Side-chain edits to a minibinder against a GYD domain-containing protein

Target, a GYD domain-containing protein from Actinomycetes (possibly one domain of it): MTTAIGFLKWTDEGARTYRETVQRYEATTKLAERLGVTISHIYWTPGGPYDIVCVIEAPDTEKLAAFTLESQTRGTLRVKWANAYGPDQMRDLLSNA

Starting binder, 63 residues: SSLEEFFSSDAFTIEELEHMIEAAEAQLEEYAEDDDPDEVAAFRRILSVLRKLLEKAEEKEAS

Here is the predicted structure of the unmutated complex.
Amino acid sequence: MTTAIGFLKWTDEGARTYRETVQRYEATTKLAERLGVTISHIYWTPGGPYDIVCVIEAPDTEKLAAFTLESQTRGTLRVKWANAYGPDQMRDLLSNA
Amino acid sequence: SSLEEFFSSDAFTIEELEHMIEAAEAQLEEYAEDDDPDEVAAFRRILSVLRKLLEKAEEKEAS
Repeated sequence: MTTAIGFLKWTDEGARTYRETVQRYEATTKLAERLGVTISHIYWTPGGPYDIVCVIEAPDTEKLAAFTLESQTRGTLRVKWANAYGPDQMRDLLSNA
Repeated sequence: SSLEEFFSSDAFTIEELEHMIEAAEAQLEEYAEDDDPDEVAAFRRILSVLRKLLEKAEEKEAS
């Protein structure tokens, strides 16, 4: 399992059609199910450096990459992500031999 | 491969395939030499699959 934070920005098209954003999110959850991906948190963040921030859990890196790319098929979003570690996972990383 | 099965099972339009290819290329351009090689490899594999699907879709539209 891989946890990542997604950092999303509207394209010009996405901004023009912003009223559809929740429906697009709902469609994205169905895509996630097909890949074994979970969107555990999602927040719209107007006024921030990004327009949407989400937490994504995926079975592996390939499923994560596939999910982020397919979510961009309509050309409404650009997606960046970073691997994310909770406190326990971060302790494990810091404890390596 | 499961990636080929996943992307092949959806009937993506040419425009959708192009958007995914652009996103994959942009992501690969952002990686530095010291970035995670598993991530780089994943996007390269997906990009290869998407380019094959785009070529096939363009051939079908032309016929």

The target site centered on a helix with a nonpolar patch (Ala65, Ala66, Leu69) flanked by Glu62, Glu70 and Thr73, and extended onto a strand bearing Lys80 and Trp81. Binder residues Phe7, Met20, Ala24, Phe43 and Ile46 initially covered the patch. All structures and binding effects described here were computed, and none is an experimental finding.

The first candidate combined Leu3Lys, Glu16His and Ala42Arg, and its predicted effect on binding was strongly unfavorable. Binder Leu3 and Ala42 had rested against target Glu62, and binder Glu16 against target Thr73. Positive charges near Glu62 might seem complementary, but the candidate could not be placed reliably, leaving the cause unresolved.

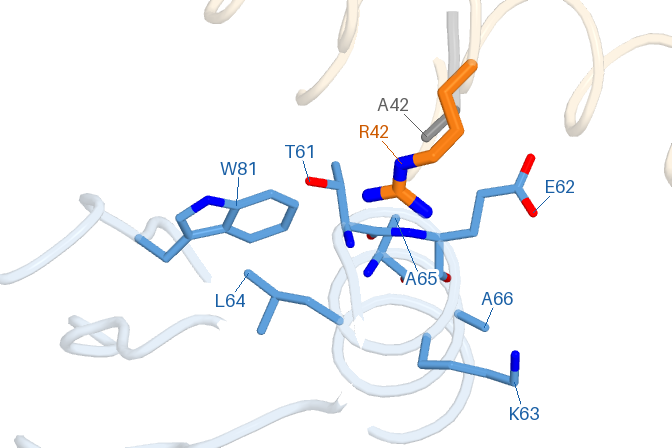
Ala42Arg overlaid on the earlier pose, with the old side chain gray, the new one orange and target residues, including Thr61, Glu62 and Ala65, blue. Only one of the repeated predictions is pictured each time, with dashes for its possible hydrogen bonds; the text goes by what most predictions agree on, which may be fewer bonds.

With Phe6Ile and His19Arg, modelled target engagement fell below that of the running best. Binder Phe6 had touched target Arg34, Leu35 and Glu70, while binder His19 had hydrogen-bonded to the target backbone at Thr73 and Gly75. No dependable structure showed what replaced these contacts.

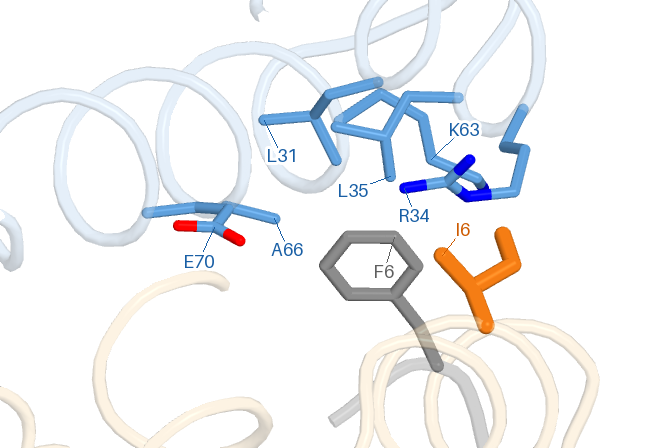
Phe6Ile beside target Arg34, Leu35 and Glu70.

Relative to the running best, Ser2Gln, Ala24Phe and Phe43Tyr gave a far poorer predicted binder. Binder Ser2 had been peripheral, but Ala24 and Phe43 had both met target Leu69. A bulky ring and an added hydroxyl may have suited this nonpolar patch badly, although the new arrangement was uncertain.

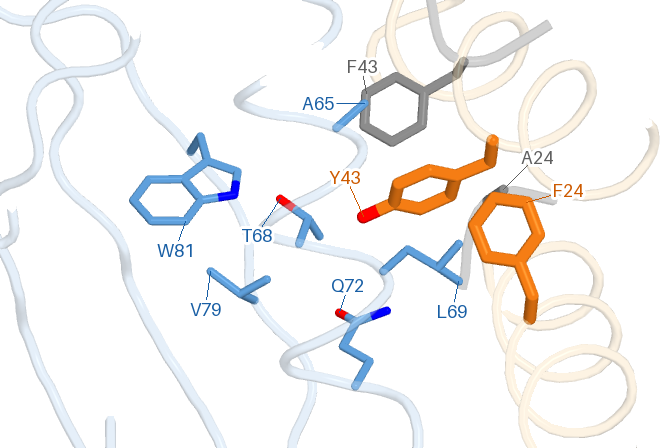
Phe43Tyr and Ala24Phe near target Ala65, Leu69 and Trp81.

For Phe6Gln with Arg45Leu, the computed effect on binding was strongly unfavorable. The edits removed the ring beside target Leu35 and the charge that had paired with target Glu62. Either loss could have mattered, and no clear binding mode emerged.

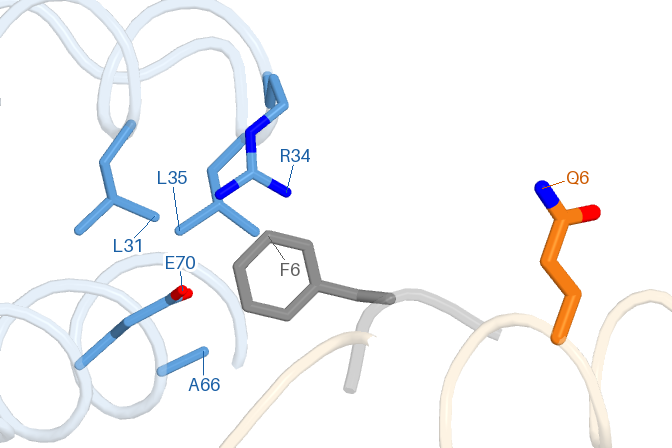
Phe6Gln overlaid on the earlier pose, near target Arg34, Leu35 and Glu70.

Phe6Leu and Ala24Leu sharply reduced predicted engagement. The complex was again poorly defined. Enlarging binder Ala24 may have crowded target Leu69, but this could not be separated from the loss of the binder's Phe6 ring.

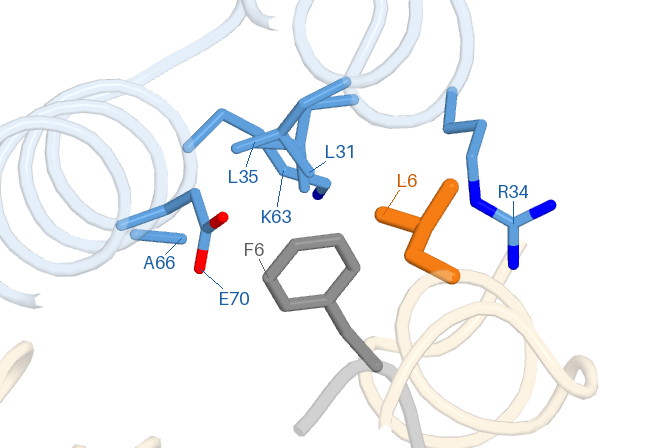
Phe6Leu with target Leu35, Ala66 and Glu70.

Ala11Arg, Tyr31Phe and Ala42Leu produced a better predicted binder, which became the running best. Binder Arg11 formed a salt bridge with target Glu70 where alanine had made no stable contact, despite lying near the like charge of target Arg34. Binder Leu42 reached target Thr61 as well as Glu62, while binder Phe31 made no lasting contact. Target Arg34 lost its salt bridge to binder Asp10, but the new charge pair and wider packing plausibly outweighed this.

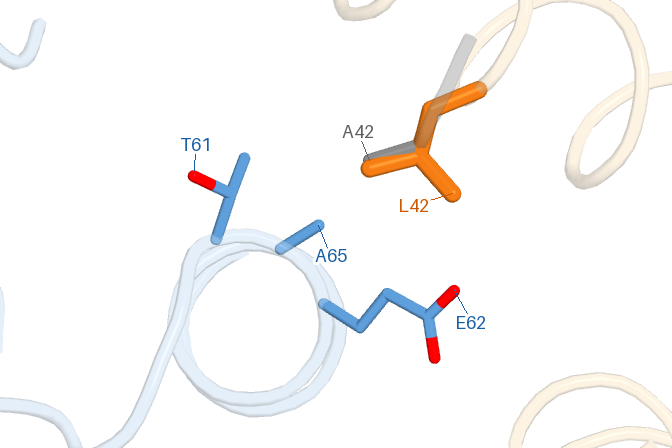
Ala42Leu beside target Thr61, Glu62 and Ala65.

The predicted effect of His19Arg with Glu39Asn was strongly favorable, and both edits were retained. Binder Arg19, in helix 2, hydrogen-bonded to the target backbone at Thr73 and Arg74, where a helix ends and exposed carbonyls generally suit arginine. Binder Glu39 had by then lost its steady contacts, and Asn39 only grazed the target, but binder Gln27 and Phe31 now engaged target Trp81. His19Arg had also appeared in a poorer candidate, so the accompanying residues evidently mattered.

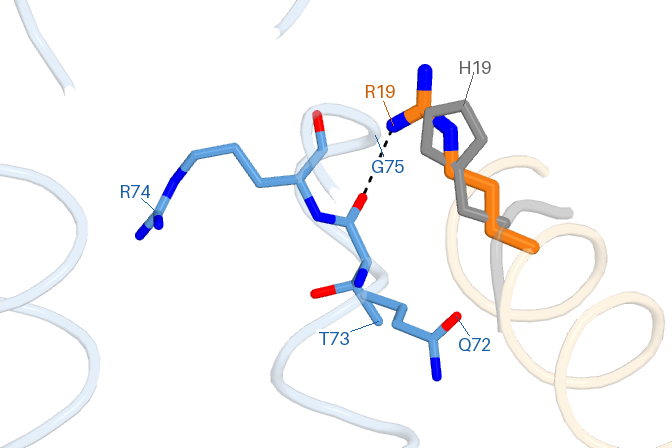
His19Arg near target Thr73, Arg74 and Gly75.

With Phe12Leu and Ala23Lys, modelled engagement dropped far below that of the running best. Leu12, in a binder loop, still met target Glu70 but no longer Thr73, and binder Lys23 only brushed target Gln72, against which alanine had fitted. Binder Gln27 also released target Trp81, suggesting that the disturbance spread along helix 2.

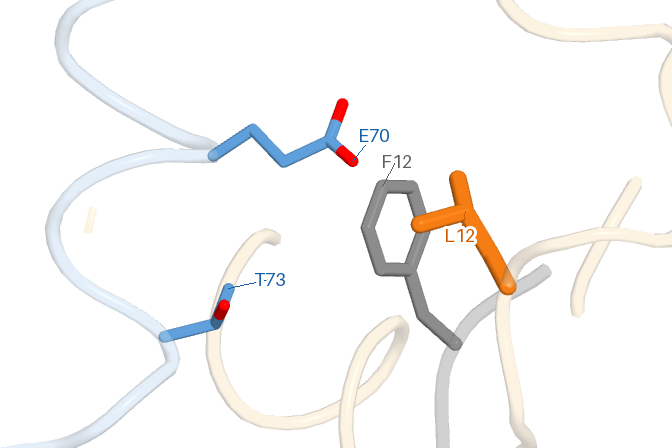
Phe12Leu beside target Glu70 and Thr73.

Ala23Gly and Gln27Ser yielded a roughly equivalent predicted binder and were not kept. The smaller residues gave up close contact with target Gln72 and Trp81, and binder Glu30 lost its salt bridge to target Lys80. The contacts did not explain why these losses were tolerated.

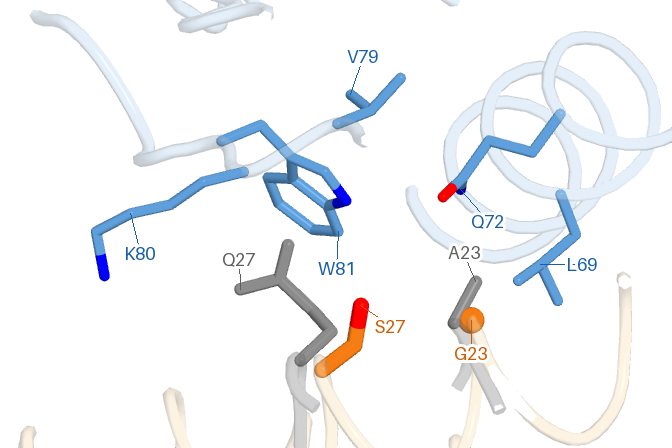
Gln27Ser and Ala23Gly near target Gln72, Val79 and Trp81.

For Met20Lys with Leu42Arg, the computed effect was strongly unfavorable. Binder Met20 had covered target Leu69 and Thr73, whereas lysine paired with target Glu70. Binder Arg42 hydrogen-bonded to target Thr61, but the binder shifted, and its Arg11 and Phe12 lost hold of Glu70. The new polar contacts apparently did not repay the lost packing.

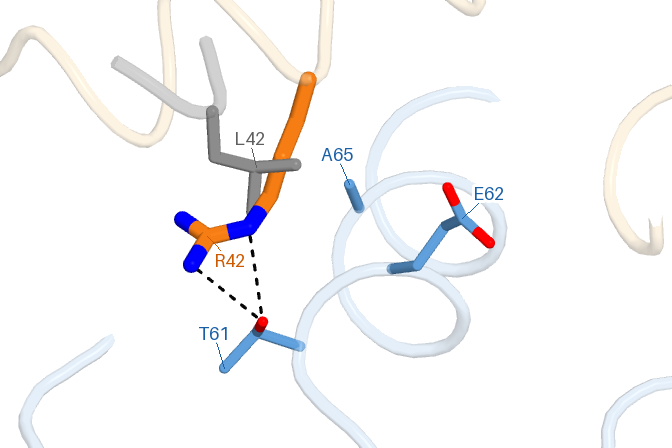
Leu42Arg with target Thr61, Glu62 and Ala65.

Arg19Lys and Phe31Tyr greatly reduced predicted engagement. Binder Lys19 stayed against target Thr73 and Gly75 but made no backbone hydrogen bonds, suggesting that charge alone could not replace arginine's branched set of donors. Binder Tyr31 scarcely reached target Trp81, which also lost contact with binder Gln27 and Phe43. Either edit could have been responsible.

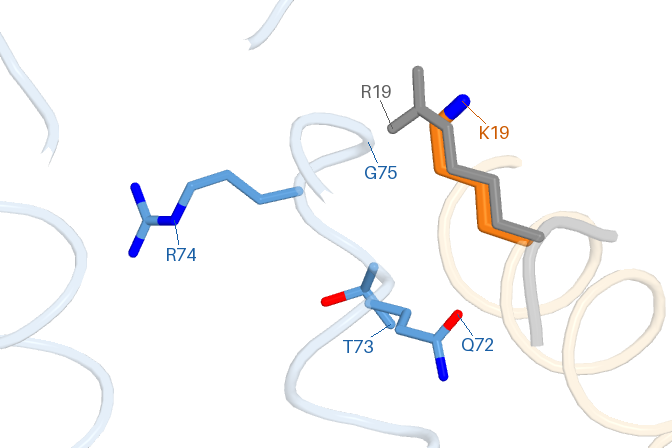
Arg19Lys beside target Thr73, Arg74 and Gly75.

Relative to the running best, Ile14Val, Glu16Gly and Gln27Thr made a poorer predicted binder. Binder position 14 remained off the interface, Gly16 nearly lost target Thr73, and binder Thr27 lacked the hydrogen bond to target Trp81. Since shortening residue 27 had been tolerated before, glycine may have contributed by removing packing or loosening helix 2.

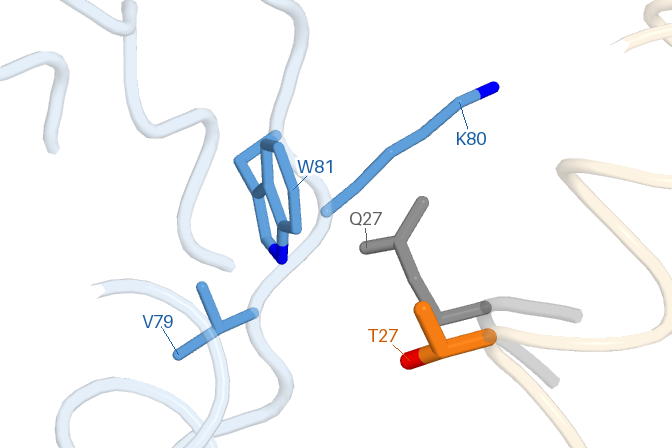
Gln27Thr near target Val79, Lys80 and Trp81.

The predicted effect of Gln27His with Glu30Asp was essentially null, and the running best stood. Binder His27 exchanged target Trp81 for a hydrogen bond to Gln72 and contact with Val79. Binder Asp30 still touched target Lys80, while binder Asp34 took over the salt bridge, so the exchanges may have balanced.

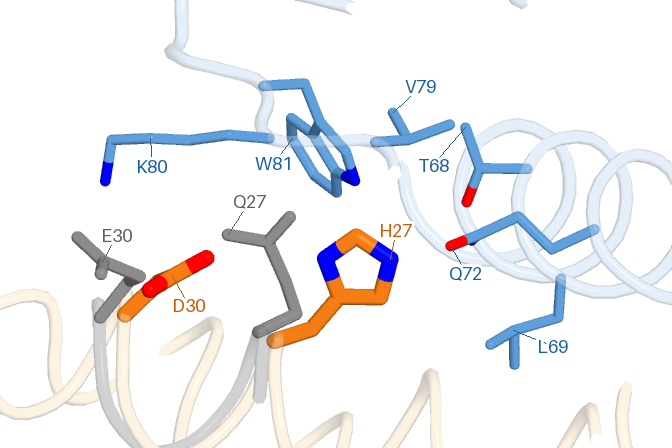
Gln27His and Glu30Asp with target Gln72, Val79 and Lys80.

Phe6Ile and Leu53Ser improved modelled engagement, and both were carried forward. Binder Ile6, in helix 1, retained contact with target Ala66 but relinquished Leu35 and Glu70. Binder position 53, in helix 3, had no stable target contact before or after. The contacts did not account for the gain, and Phe6Ile had earlier been part of a poorer candidate.

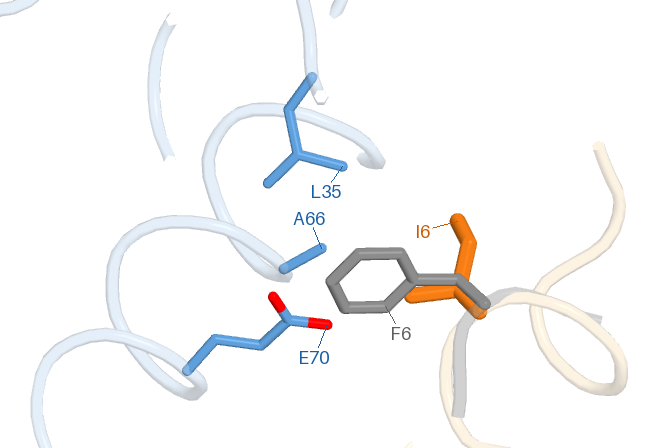
Phe6Ile beside target Leu35, Ala66 and Glu70.

Ala23Gly and Ser63Gln gave a binder predicted to be comparable to the running best, and were not adopted. Glycine again loosened contact with target Gln72, and binder Phe43 left target Leu69, while the terminal residue stayed clear of the target. The methyl group of binder Ala23 therefore seemed dispensable.

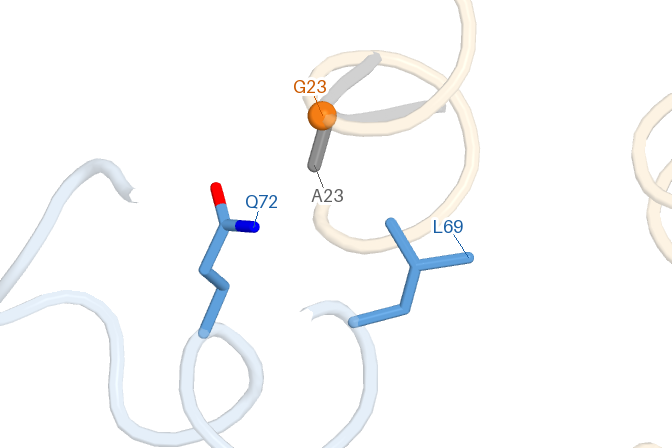
Ala23Gly near target Leu69 and Gln72.

For Leu3Arg, Phe12Leu and Phe43Tyr, the computed effect was strongly unfavorable. The original residues had lain along the target helix from Glu62 to Thr73, and their replacements could not be located with confidence. Each edit echoed an earlier poor candidate, but none was tested alone.

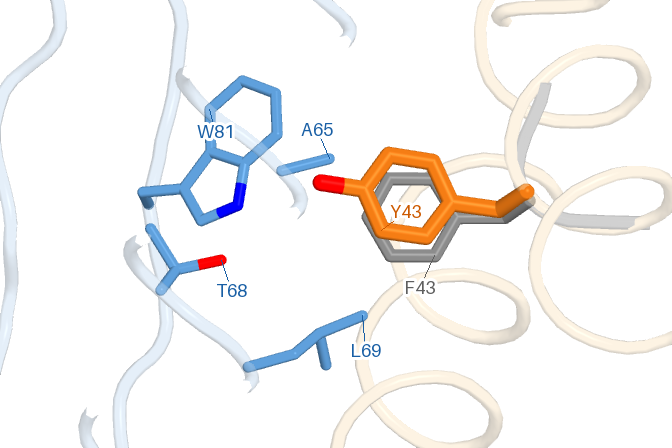
Phe43Tyr overlaid on the earlier pose, near target Ala65, Leu69 and Trp81.

With Ala24Val and Leu42Tyr, predicted engagement fell steeply. Binder Ala24 had fitted against target Leu69, and binder Leu42 against target Thr61. Both replacements were larger, so crowding was plausible, although no reliable complex confirmed it.

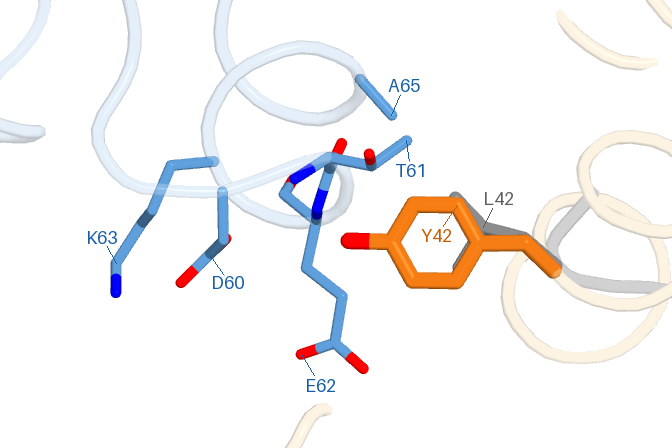
Leu42Tyr overlaid on the earlier pose, near target Thr61, Glu62 and Ala65.

The best design overall carried Phe6Ile, Ala11Arg, His19Arg, Tyr31Phe, Glu39Asn, Ala42Leu and Leu53Ser, and was predicted to bind far better than the start, with a confidently modelled interface.

Final sequence: SSLEEIFSSDRFTIEELERMIEAAEAQLEEFAEDDDPDNVALFRRILSVLRKSLEKAEEKEAS

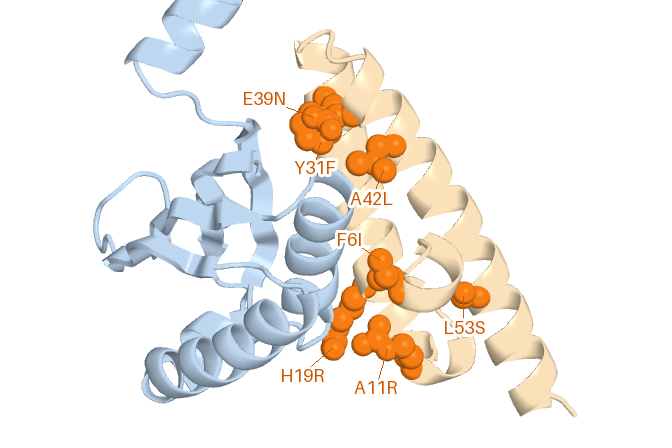
The final complex, with the target pale blue, the binder pale orange and side chains differing from the start as orange spheres.

Overall, the predictions favored nonpolar cover for target Ala65, Ala66, Leu69 and Trp81, supplied by binder Ile6, Phe7, Met20, Phe31, Phe43 and a small Ala24, with Leu3, Phe12 and Leu42 packing alongside. Around this core, they favored binder arginines at position 19 for the target backbone at Thr73, at 11 for target Glu70 and at 45 for target Glu62. Binder positions 27 and 30 tolerated some polar alternatives, and 23 tolerated glycine. Because edits always came in groups, individual preferences remained inferences. With that caveat, the predictions argued against larger residues at binder position 24, positive charge at 3, 20, 23 or 42, leucine at 12, lysine at 19, and tyrosine at 31, 42 or 43.